Fitting a nanobody to the helical face of an NTP pyrophosphohydrolase

The chemical problem at this site was how to cover a greasy patch ringed with charge. The target, an NTP pyrophosphohydrolase from Micrococcales, presented a helical face on which alanine, valine and leucine lay among arginines and aspartates, with an N-terminal loop alongside. A binder had to bury the nonpolar part while leaving the charged groups with partners or with access to water. All the structures and binding effects described here were computed, and none was measured in an experiment.

The target sequence was: MVPGRISVTPRALERVARGVAADHLGVGSSRVSVRLADSNGSLSVSVTSPLRAAPLGSTADAPGLVTRSEQARAGIARDITALSGSQVGSVALRITGVDIVEPRRVV

The starting nanobody (VHH) was: QVQLQESGGGLVQAGGSLRLSCAASGNIESMSPQGWYRQAPGKEREFVAAIFRYGTPVYADSVKGRFTISRDNAKNTVYLQMNSLKPEDTAVYYCASGALQYWGQGTQVTVSS

Here is the predicted structure of the unmutated complex.
């Protein structure tokens, strides 16, 4: 059973949004800044954060930064709505830098 | 399909403690975030706590400092440790995962004065 409405305080909503963004962007939440605003009954979310990514050209399965950013925005909107019940009208994502993660591990 | 089962609810006196468990049939870490929600009769279901992929917790203001969410990935289980319980904490507590697509059946917590 999925509830129709969920109540979340503004401070909890901000913390949820930061955690969701950090999760999708692959970084620690302390590195994520989130602003929330009410716009015509929907939530407007602005995210400023680094992005964790593989080195350019490292694997054929790694999405490009544009695709990764689009996936992150969509996932952030979906998860904020899911966790809080608030309808998200937009997510603006400002990537401040890229944390490169080597795809191969040294044993 | 993921199944979630809550346990650990019950009747407790104010000031007491309970630990809720939410066991998942699938890999719980891959279904981040996980959360706890509660619903008192005649009220909306409200957010209580969530835990994200890297283990960062988030709490509603009404429970911060009293409740602790944690996750044991080896046991596919999320916990809610509830301390210093108050009568206003009385509710059915639900766990949820996978962007709230999966919900447990709920477990009743009743705090008497």
């Amino acid at each position: 059973m999925v509830p129709g409405r969920i109540s979340v305080t503004p401070r909890a909503l901000e913390r949820v949004a930061r955690g969701v963004a950090a999760d999708h962007l692959g970084v620690g939440s302390s590195r994520v800044s989130v602003r929330l605003a009410d716009s015509n009954g929907s939530l407007s979310v602005s995210v400023t954060s680094p992005l964790r990514a593989a080195p350019l050209g490292s694997t054929a399965d790694a999405p490009g930064l544009v695709t990764r950013s689009e996936q992150a925005r969509a996932g952030i909107a979906r998860d904020i709505t899911a966790l809080s019940g608030s309808q998200v009208g937009s997510v603006a994502l400002r990537i401040t830098g890229v944390d490169i993660v080597e795809p191969r591990r040294v044993v | 399909q993921v199944q979630l089962q809550e346990s650990g609810g019950g009747l407790v006196q104010a000031g007491g403690s309970l630990r809720l468990s939410c066991a998942a049939s699938g890999n719980i870490e891959s279904m981040s975030p996980q959360g706890w929600y509660r619903q008192a009769p005649g009220k909306e279901r409200e957010f209580v706590a969530a835990i994200f992929r890297y283990g960062t917790p988030v709490y509603a203001d009404s429970v911060k400092g009293r409740f602790t969410i944690s996750r044991d990935n080896a046991k596919n289980t999320v916990y809610l440790q509830m301390n210093s319980l108050k009568p206003e904490d009385t509710a059915v507590y639900y766990c949820a995962s996978g962007a709230l697509q999966y919900w447990g059946q709920g477990t009743q917590v009743t705090v008497s004065s």

Residues are numbered sequentially along each chain, without an antibody numbering scheme.

In the starting model, the binder's framework did much of the work. Its Y37 and W103 lay against target I6, its R45 and F47 made main-chain hydrogen bonds with target S7, and its E44 formed a salt bridge with target R5. Binder D61 paired with target R11 and R15. From the loops, binder P33, F52 and L100 gathered around target L83, while binder F47, F52 and V58 covered target V16. A script chose the swaps, making each round's changes on the running best.

Round 1 was Y54->F, after which predicted binding remained comparable. The binder's tyrosine, in CDR2, had rested on target G26 and hydrogen bonded to target R52. Phenylalanine, which lacks the hydroxyl, lay against target D23 instead and reached it with a main-chain hydrogen bond. One set of contacts seemed to have been traded for another of similar worth, and the starting design stayed in place.

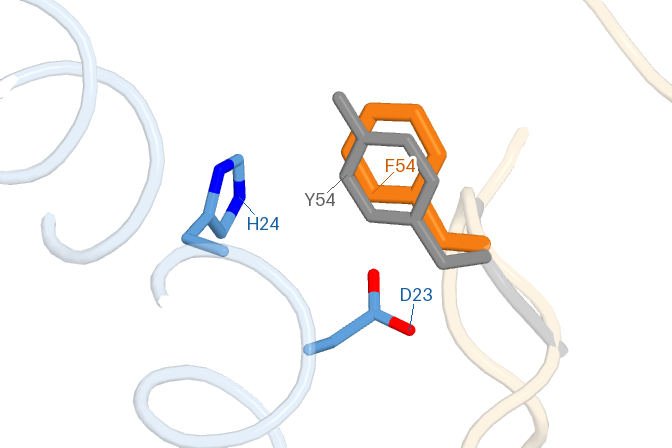
Y54->F near target D23 and H24, with the old binder laid onto the new pose; in the close-ups the old side chain is gray, the new one orange and the target's residues blue. Dashes in these pictures mark polar contacts in a single prediction; some don't hold up in repeat predictions, and the text doesn't count them.

Round 2 combined S32->Y and V58->Y, and there was reason to expect weaker binding. Binder S32, in CDR1, had only grazed target D23, whereas V58, in CDR2, had sat against target R15 and V16. The variant could not be placed reliably on the target, so it offered no new contacts to read. A large ring may have crowded the helix where a valine had fitted, but the two swaps could not be judged separately. Neither was kept.

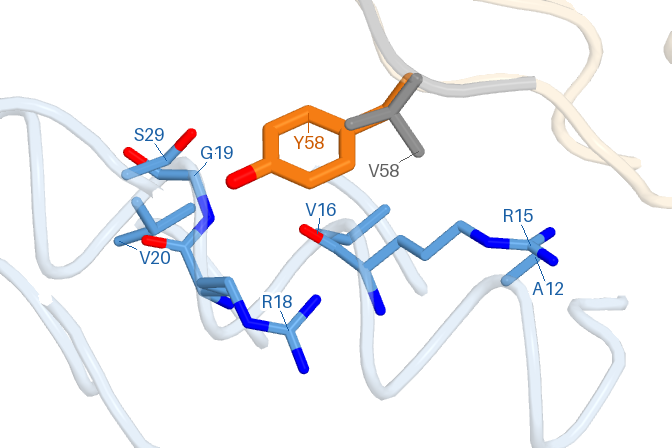
V58->Y, with the variant laid onto the earlier design's pose, near target residues including R15, V16 and G19.

Round 3 was P33->L, and predicted binding was worse than that of the running best. This CDR1 proline had touched target L83, and with leucine the model found no dependable arrangement of the complex. Leucine is a reasonable partner for another leucine, so the trouble probably lay in its longer reach or in losing the restraint that proline puts on the backbone. The proline stayed.

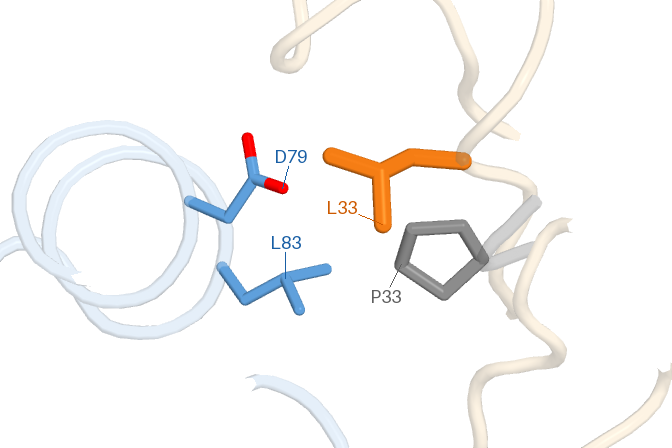
P33->L beside target D79 and L83.

Round 4 was A99->W, and modelled binding deteriorated. The binder's alanine, in CDR3, had made only glancing contact with target D79 and A82. That might have suggested a gap to fill, but the tryptophan variant had no well-defined binding mode. There was probably too little room for an indole against that helix, and the swap was dropped.

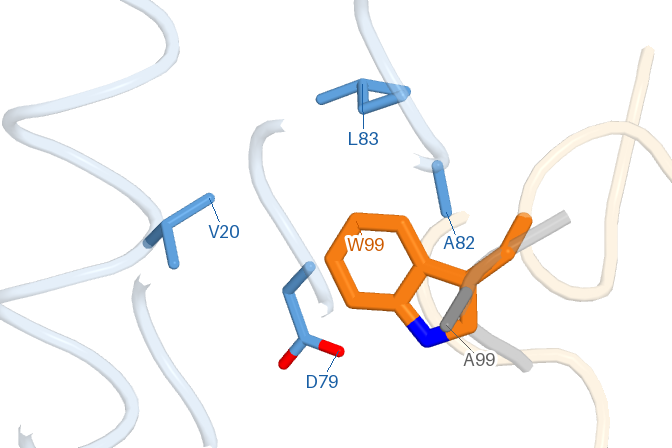
A99->W with target V20, D79, A82 and L83.

Round 5, F52->H, was expected to weaken binding. The binder's phenylalanine, in CDR2, had spanned target V16, G19, V20 and L83, the nonpolar middle of the site. Histidine left the placement of the binder uncertain. It plausibly brought ring nitrogens that need hydrogen bonds to a surface with few to offer, and it was not retained.

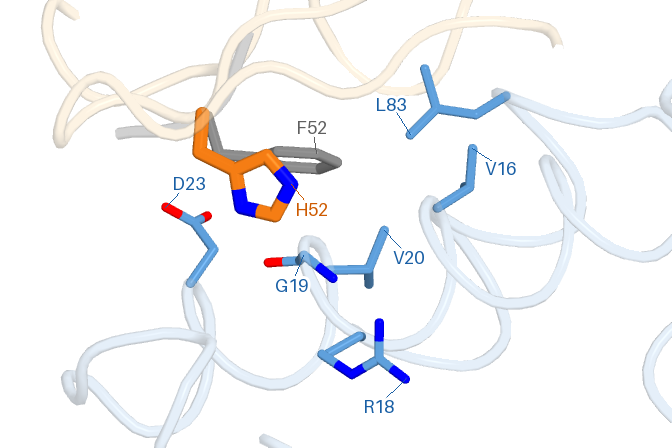
F52->H, with the variant laid onto the earlier design's pose, near target residues including V16, G19, V20 and L83.

Round 6 tried F52->W, and predicted binding fell below that of the running best. Tryptophan offered more nonpolar surface to the same patch, yet it too gave no trustworthy complex. I would infer that space was limiting here, since extra bulk would have to push the binder away from the helices. The starting design still stood.

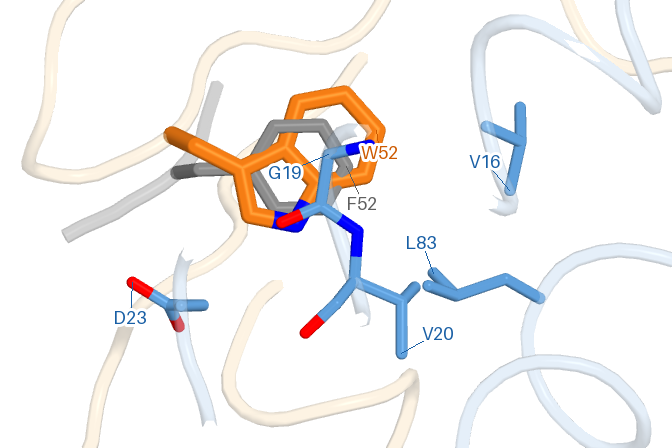
F52->W among target V16, G19, V20, D23 and L83.

Round 7 was S32->G, and computed binding stayed about the same. The serine's faint contact with target D23 gave way to a glycine with no persistent contact. Elsewhere, binder R53 gained a salt bridge with target D79 but also approached the like charge of target R78, and binder L100 left target A82. The serine side chain seemed to contribute little, and the swap was not adopted.

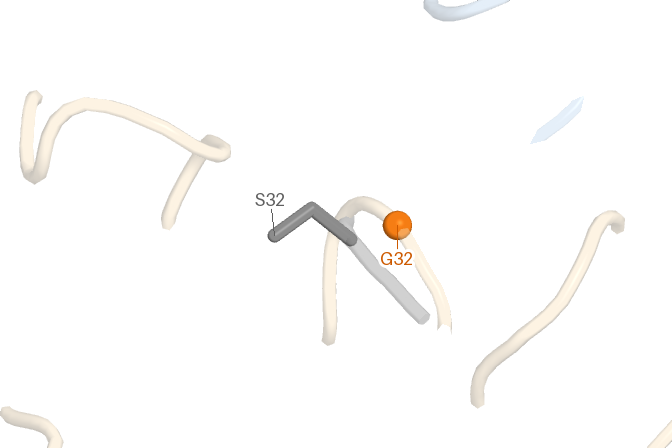
S32->G, with the old binder laid onto the new pose and no target residue close enough to be drawn.

Round 8 was G98->D, and there was reason to expect stronger binding. Neither residue at this CDR3 position made steady contact with the target, but the binder shifted as a whole. Binder E44 gained contact with target S7, binder R45 with target I6 and binder Y54 with target R104, while binder L100 lost target A82. Replacing a flexible glycine may have altered how the loop sat, although the contacts did not establish a cause. This variant became the running best.

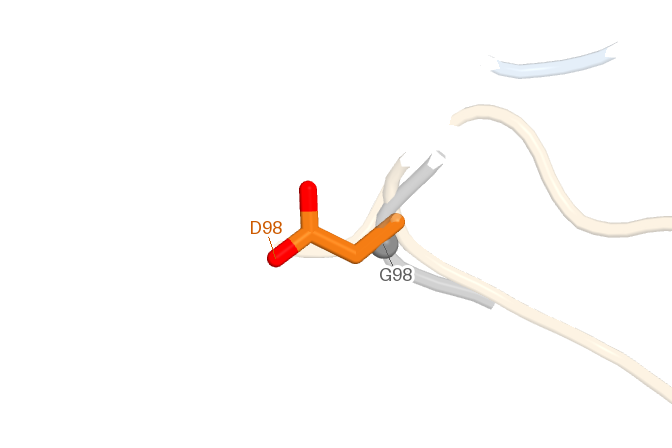
G98->D, with the old binder laid onto the new pose and no target residue near enough to show.

Round 9 was Y59->Q, and predicted binding was better than that of the running best. The binder's tyrosine, at the end of CDR2, had only brushed target R15, whereas the glutamine residue hydrogen bonded to it through the main chain. Any residue has that backbone, so the benefit may have come from letting this stretch settle closer to the arginine. The swap was carried forward alongside G98->D.

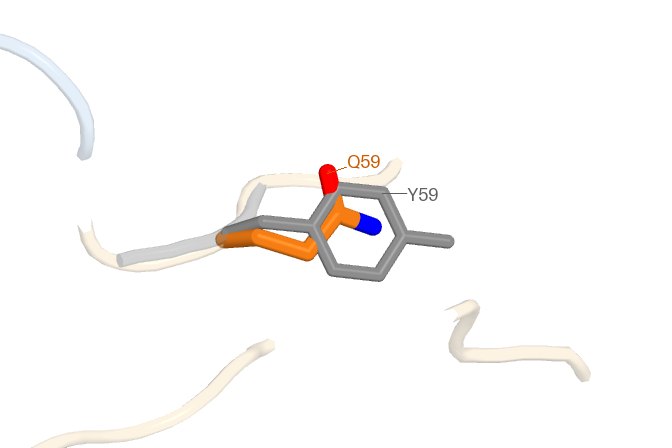
Y59->Q, with no target residue within drawing distance.

Round 10 paired F52->Y with A99->Q, and modelled binding deteriorated sharply. In the running best, binder F52 now touched target G19, V20, D23 and L83, and binder A99 rested on target A82. The variant had no reliable docking arrangement. Both swaps added size and polarity at close contacts, so either might have been responsible, and both were discarded.

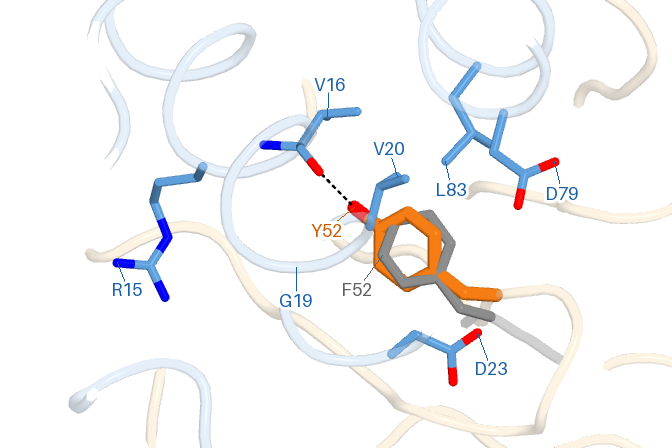
F52->Y near target residues including G19, V20, D23 and L83.

Round 11 brought in M31->R and Q101->R, which were expected to make binding weaker. Neither binder position, in CDR1 and CDR3 respectively, held a steady contact before or after. Elsewhere, binder R53 gained the salt bridge to target D79, binder Y54 reached target H24, and binder A99 moved from target A82 to T81. Binder Y37 lost target I6, and binder T56 lost target G19. Added positive charge may have suited an arginine-rich target poorly, but the contacts showed no direct repulsion from either new residue. The pair was not kept.

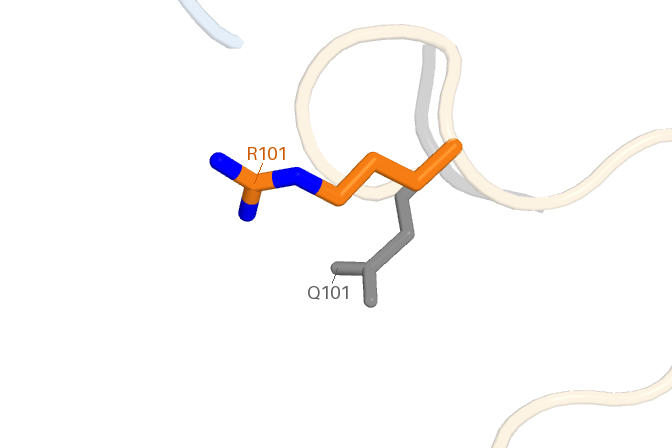
Q101->R, with the old binder laid onto the new pose and no target residue close enough to appear.

Round 12 returned to Y54->F, now with D98 and Q59 in the binder, and predicted binding was worse than that of the running best. Both rings lay against target D23 and kept the main-chain hydrogen bond to it, so the contacts did not explain the loss. A swap that had been neutral in the starting design was costly in this one, perhaps because the hydroxyl mattered more after the binder had shifted. Tyrosine stayed.

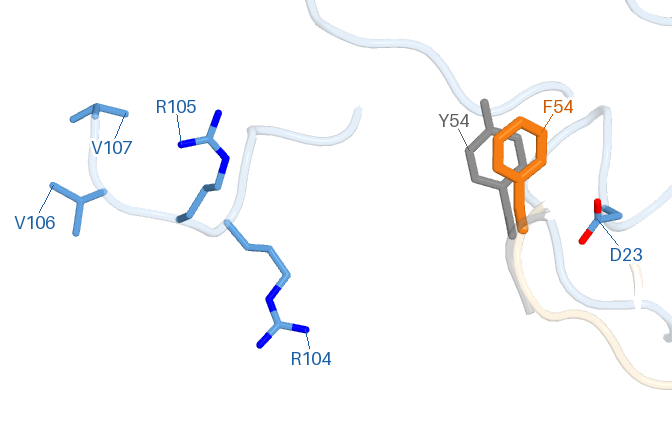
Y54->F with target D23 and R104 through V107.

Round 13 combined P33->L and R53->F, and computed binding dropped steeply. Binder P33 by then nestled against target D79, A82 and L83, and binder R53, in CDR2, made a main-chain hydrogen bond to target D23. The model could not settle on a complex for the variant. Leucine at 33 had already been unfavorable alone, so the phenylalanine's share remained unknown. Neither went forward.

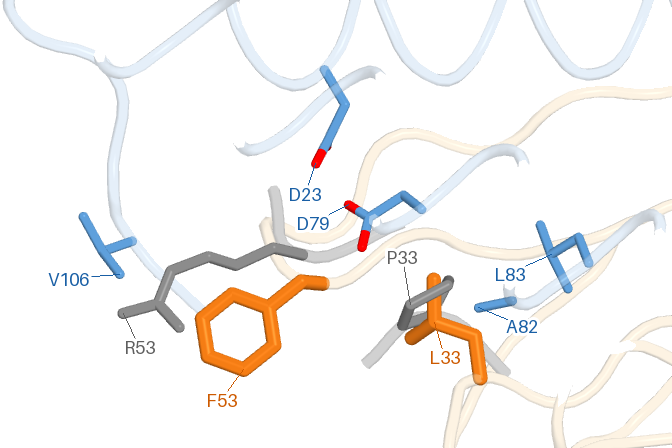
P33->L and R53->F with target D23, D79, A82, L83 and V106.

Round 14 was F52->Y alone, and there was reason to expect much weaker binding. The phenylalanine's contacts with target G19, V20, D23 and L83 gave way to an unresolved placement of the binder. A single added hydroxyl was thus enough for a loss like that of round 10, presumably because it had no room or no partner once buried. The swap was rejected.

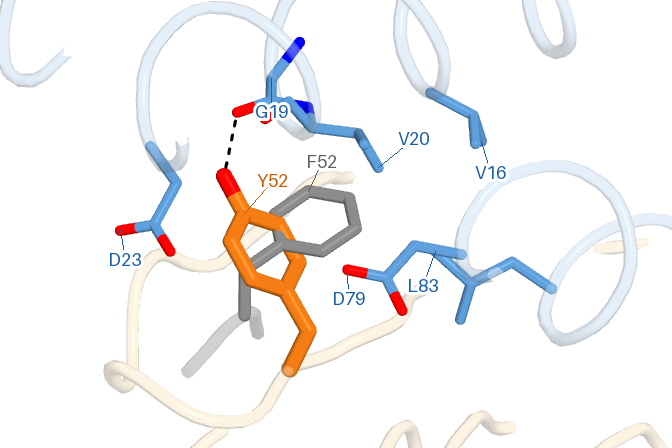
F52->Y among target V16, G19, V20, D23, D79 and L83.

Round 15 was P33->I, and predicted binding was far worse than that of the running best. Isoleucine kept the proline's contacts with target D79 and L83 but lost A82. In CDR2, binder G55 lost its main-chain hydrogen bond to target D23, and binder T56 came away from target G19. As with leucine, a bulkier, less constrained residue seemed to upset the fit, here as far as the neighboring loop. Proline was retained.

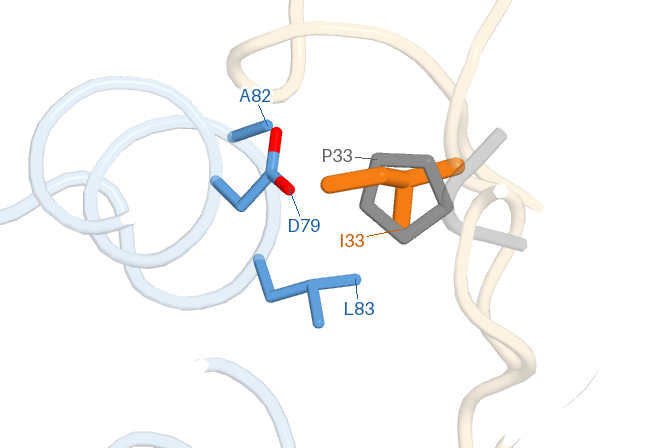
P33->I against target D79, A82 and L83.

Round 16 was Y54->L, and modelled binding deteriorated greatly. Leucine preserved the tyrosine's contact and main-chain hydrogen bond with target D23. However, binder G55 and T56 both lost their own main-chain bonds to that aspartate, and binder P33 lost target A82. Phenylalanine had been less damaging, so a flat ring may have helped to hold the CDR2 turn around the carboxylate. The running best was unchanged.

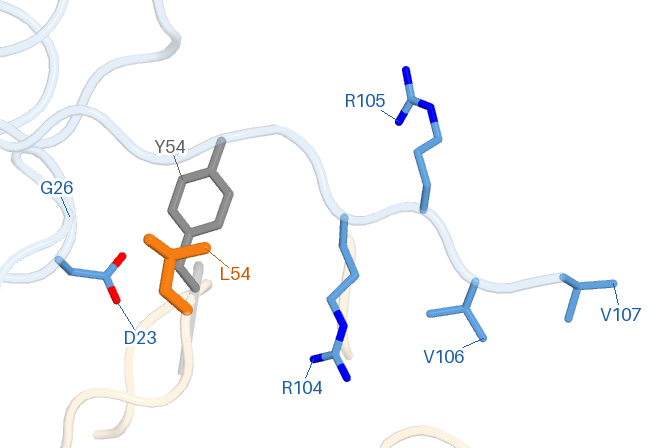
Y54->L with target D23, G26 and R104 through V107.

Round 17 combined F52->A and A99->G, and these were expected to make binding stronger. Binder A52 kept only target D23 from the phenylalanine's contacts, giving up G19, V20 and L83, and binder G99 merely skimmed target A82. Meanwhile binder V58 reached target G19, and binder R53 formed the salt bridge with target D79. Removing bulk may have let the loops sit closer to the helices, although neither swap was tested alone. The salt bridge was unlikely to be the whole explanation, having appeared without a net gain in rounds 7 and 11. Both swaps were kept.

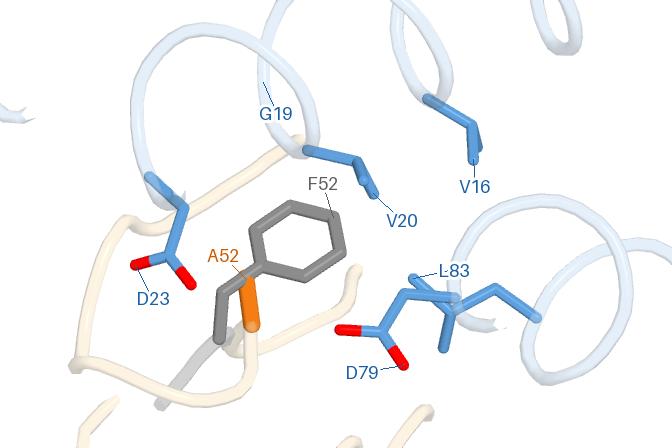
F52->A with target V16, G19, V20, D23, D79 and L83.

That variant was the best overall, carrying F52->A, Y59->Q, G98->D and A99->G. Its predicted binding was far better than that of the starting design, and its interface was modelled with confidence.

The final sequence was: QVQLQESGGGLVQAGGSLRLSCAASGNIESMSPQGWYRQAPGKEREFVAAIARYGTPVQADSVKGRFTISRDNAKNTVYLQMNSLKPEDTAVYYCASDGLQYWGQGTQVTVSS

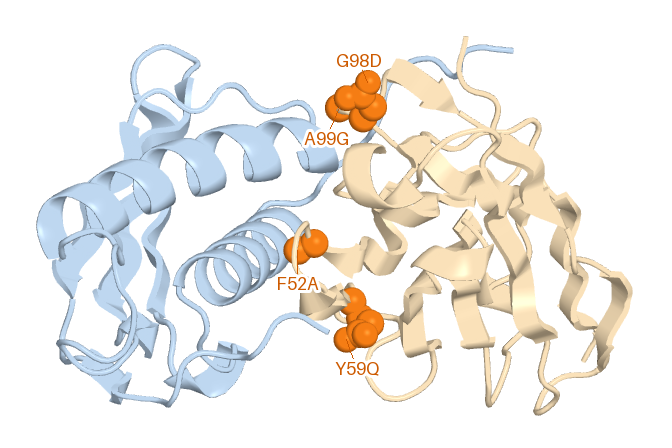
The whole final complex, with the target pale blue, the binder pale orange and the side chains that differ from the start shown as orange spheres.

For this target, the predictions favored a close fit with compact loop residues over the helices. Target L83 was held by binder P33 and A50 and by a hydrogen bond from binder Y37 to its backbone, while target V16 was covered by the nonpolar binder F47 and V58. Target D23 was gripped by the main chain of binder residues 53 to 56 and the T56 side chain, with tyrosine preferred at 54 in the later designs. The target's N-terminal loop was met by binder Y37, R45, L100 and W103 around I6, with main-chain pairing to S7. Around the rim, binder E44 faced target R5, binder D61 faced target R11 and R15, and binder R53 faced target D79. These charge pairs and most framework contacts persisted or emerged without being tested individually.

The predictions also favored aspartate at binder position 98 and glutamine at 59, probably for indirect reasons, and alanine at 52 together with glycine at 99. They argued against replacing P33 with a branched aliphatic residue, putting a larger or more polar ring at 52, adding bulk at 99, placing leucine at 54, or adding arginines at 31 and 101 together.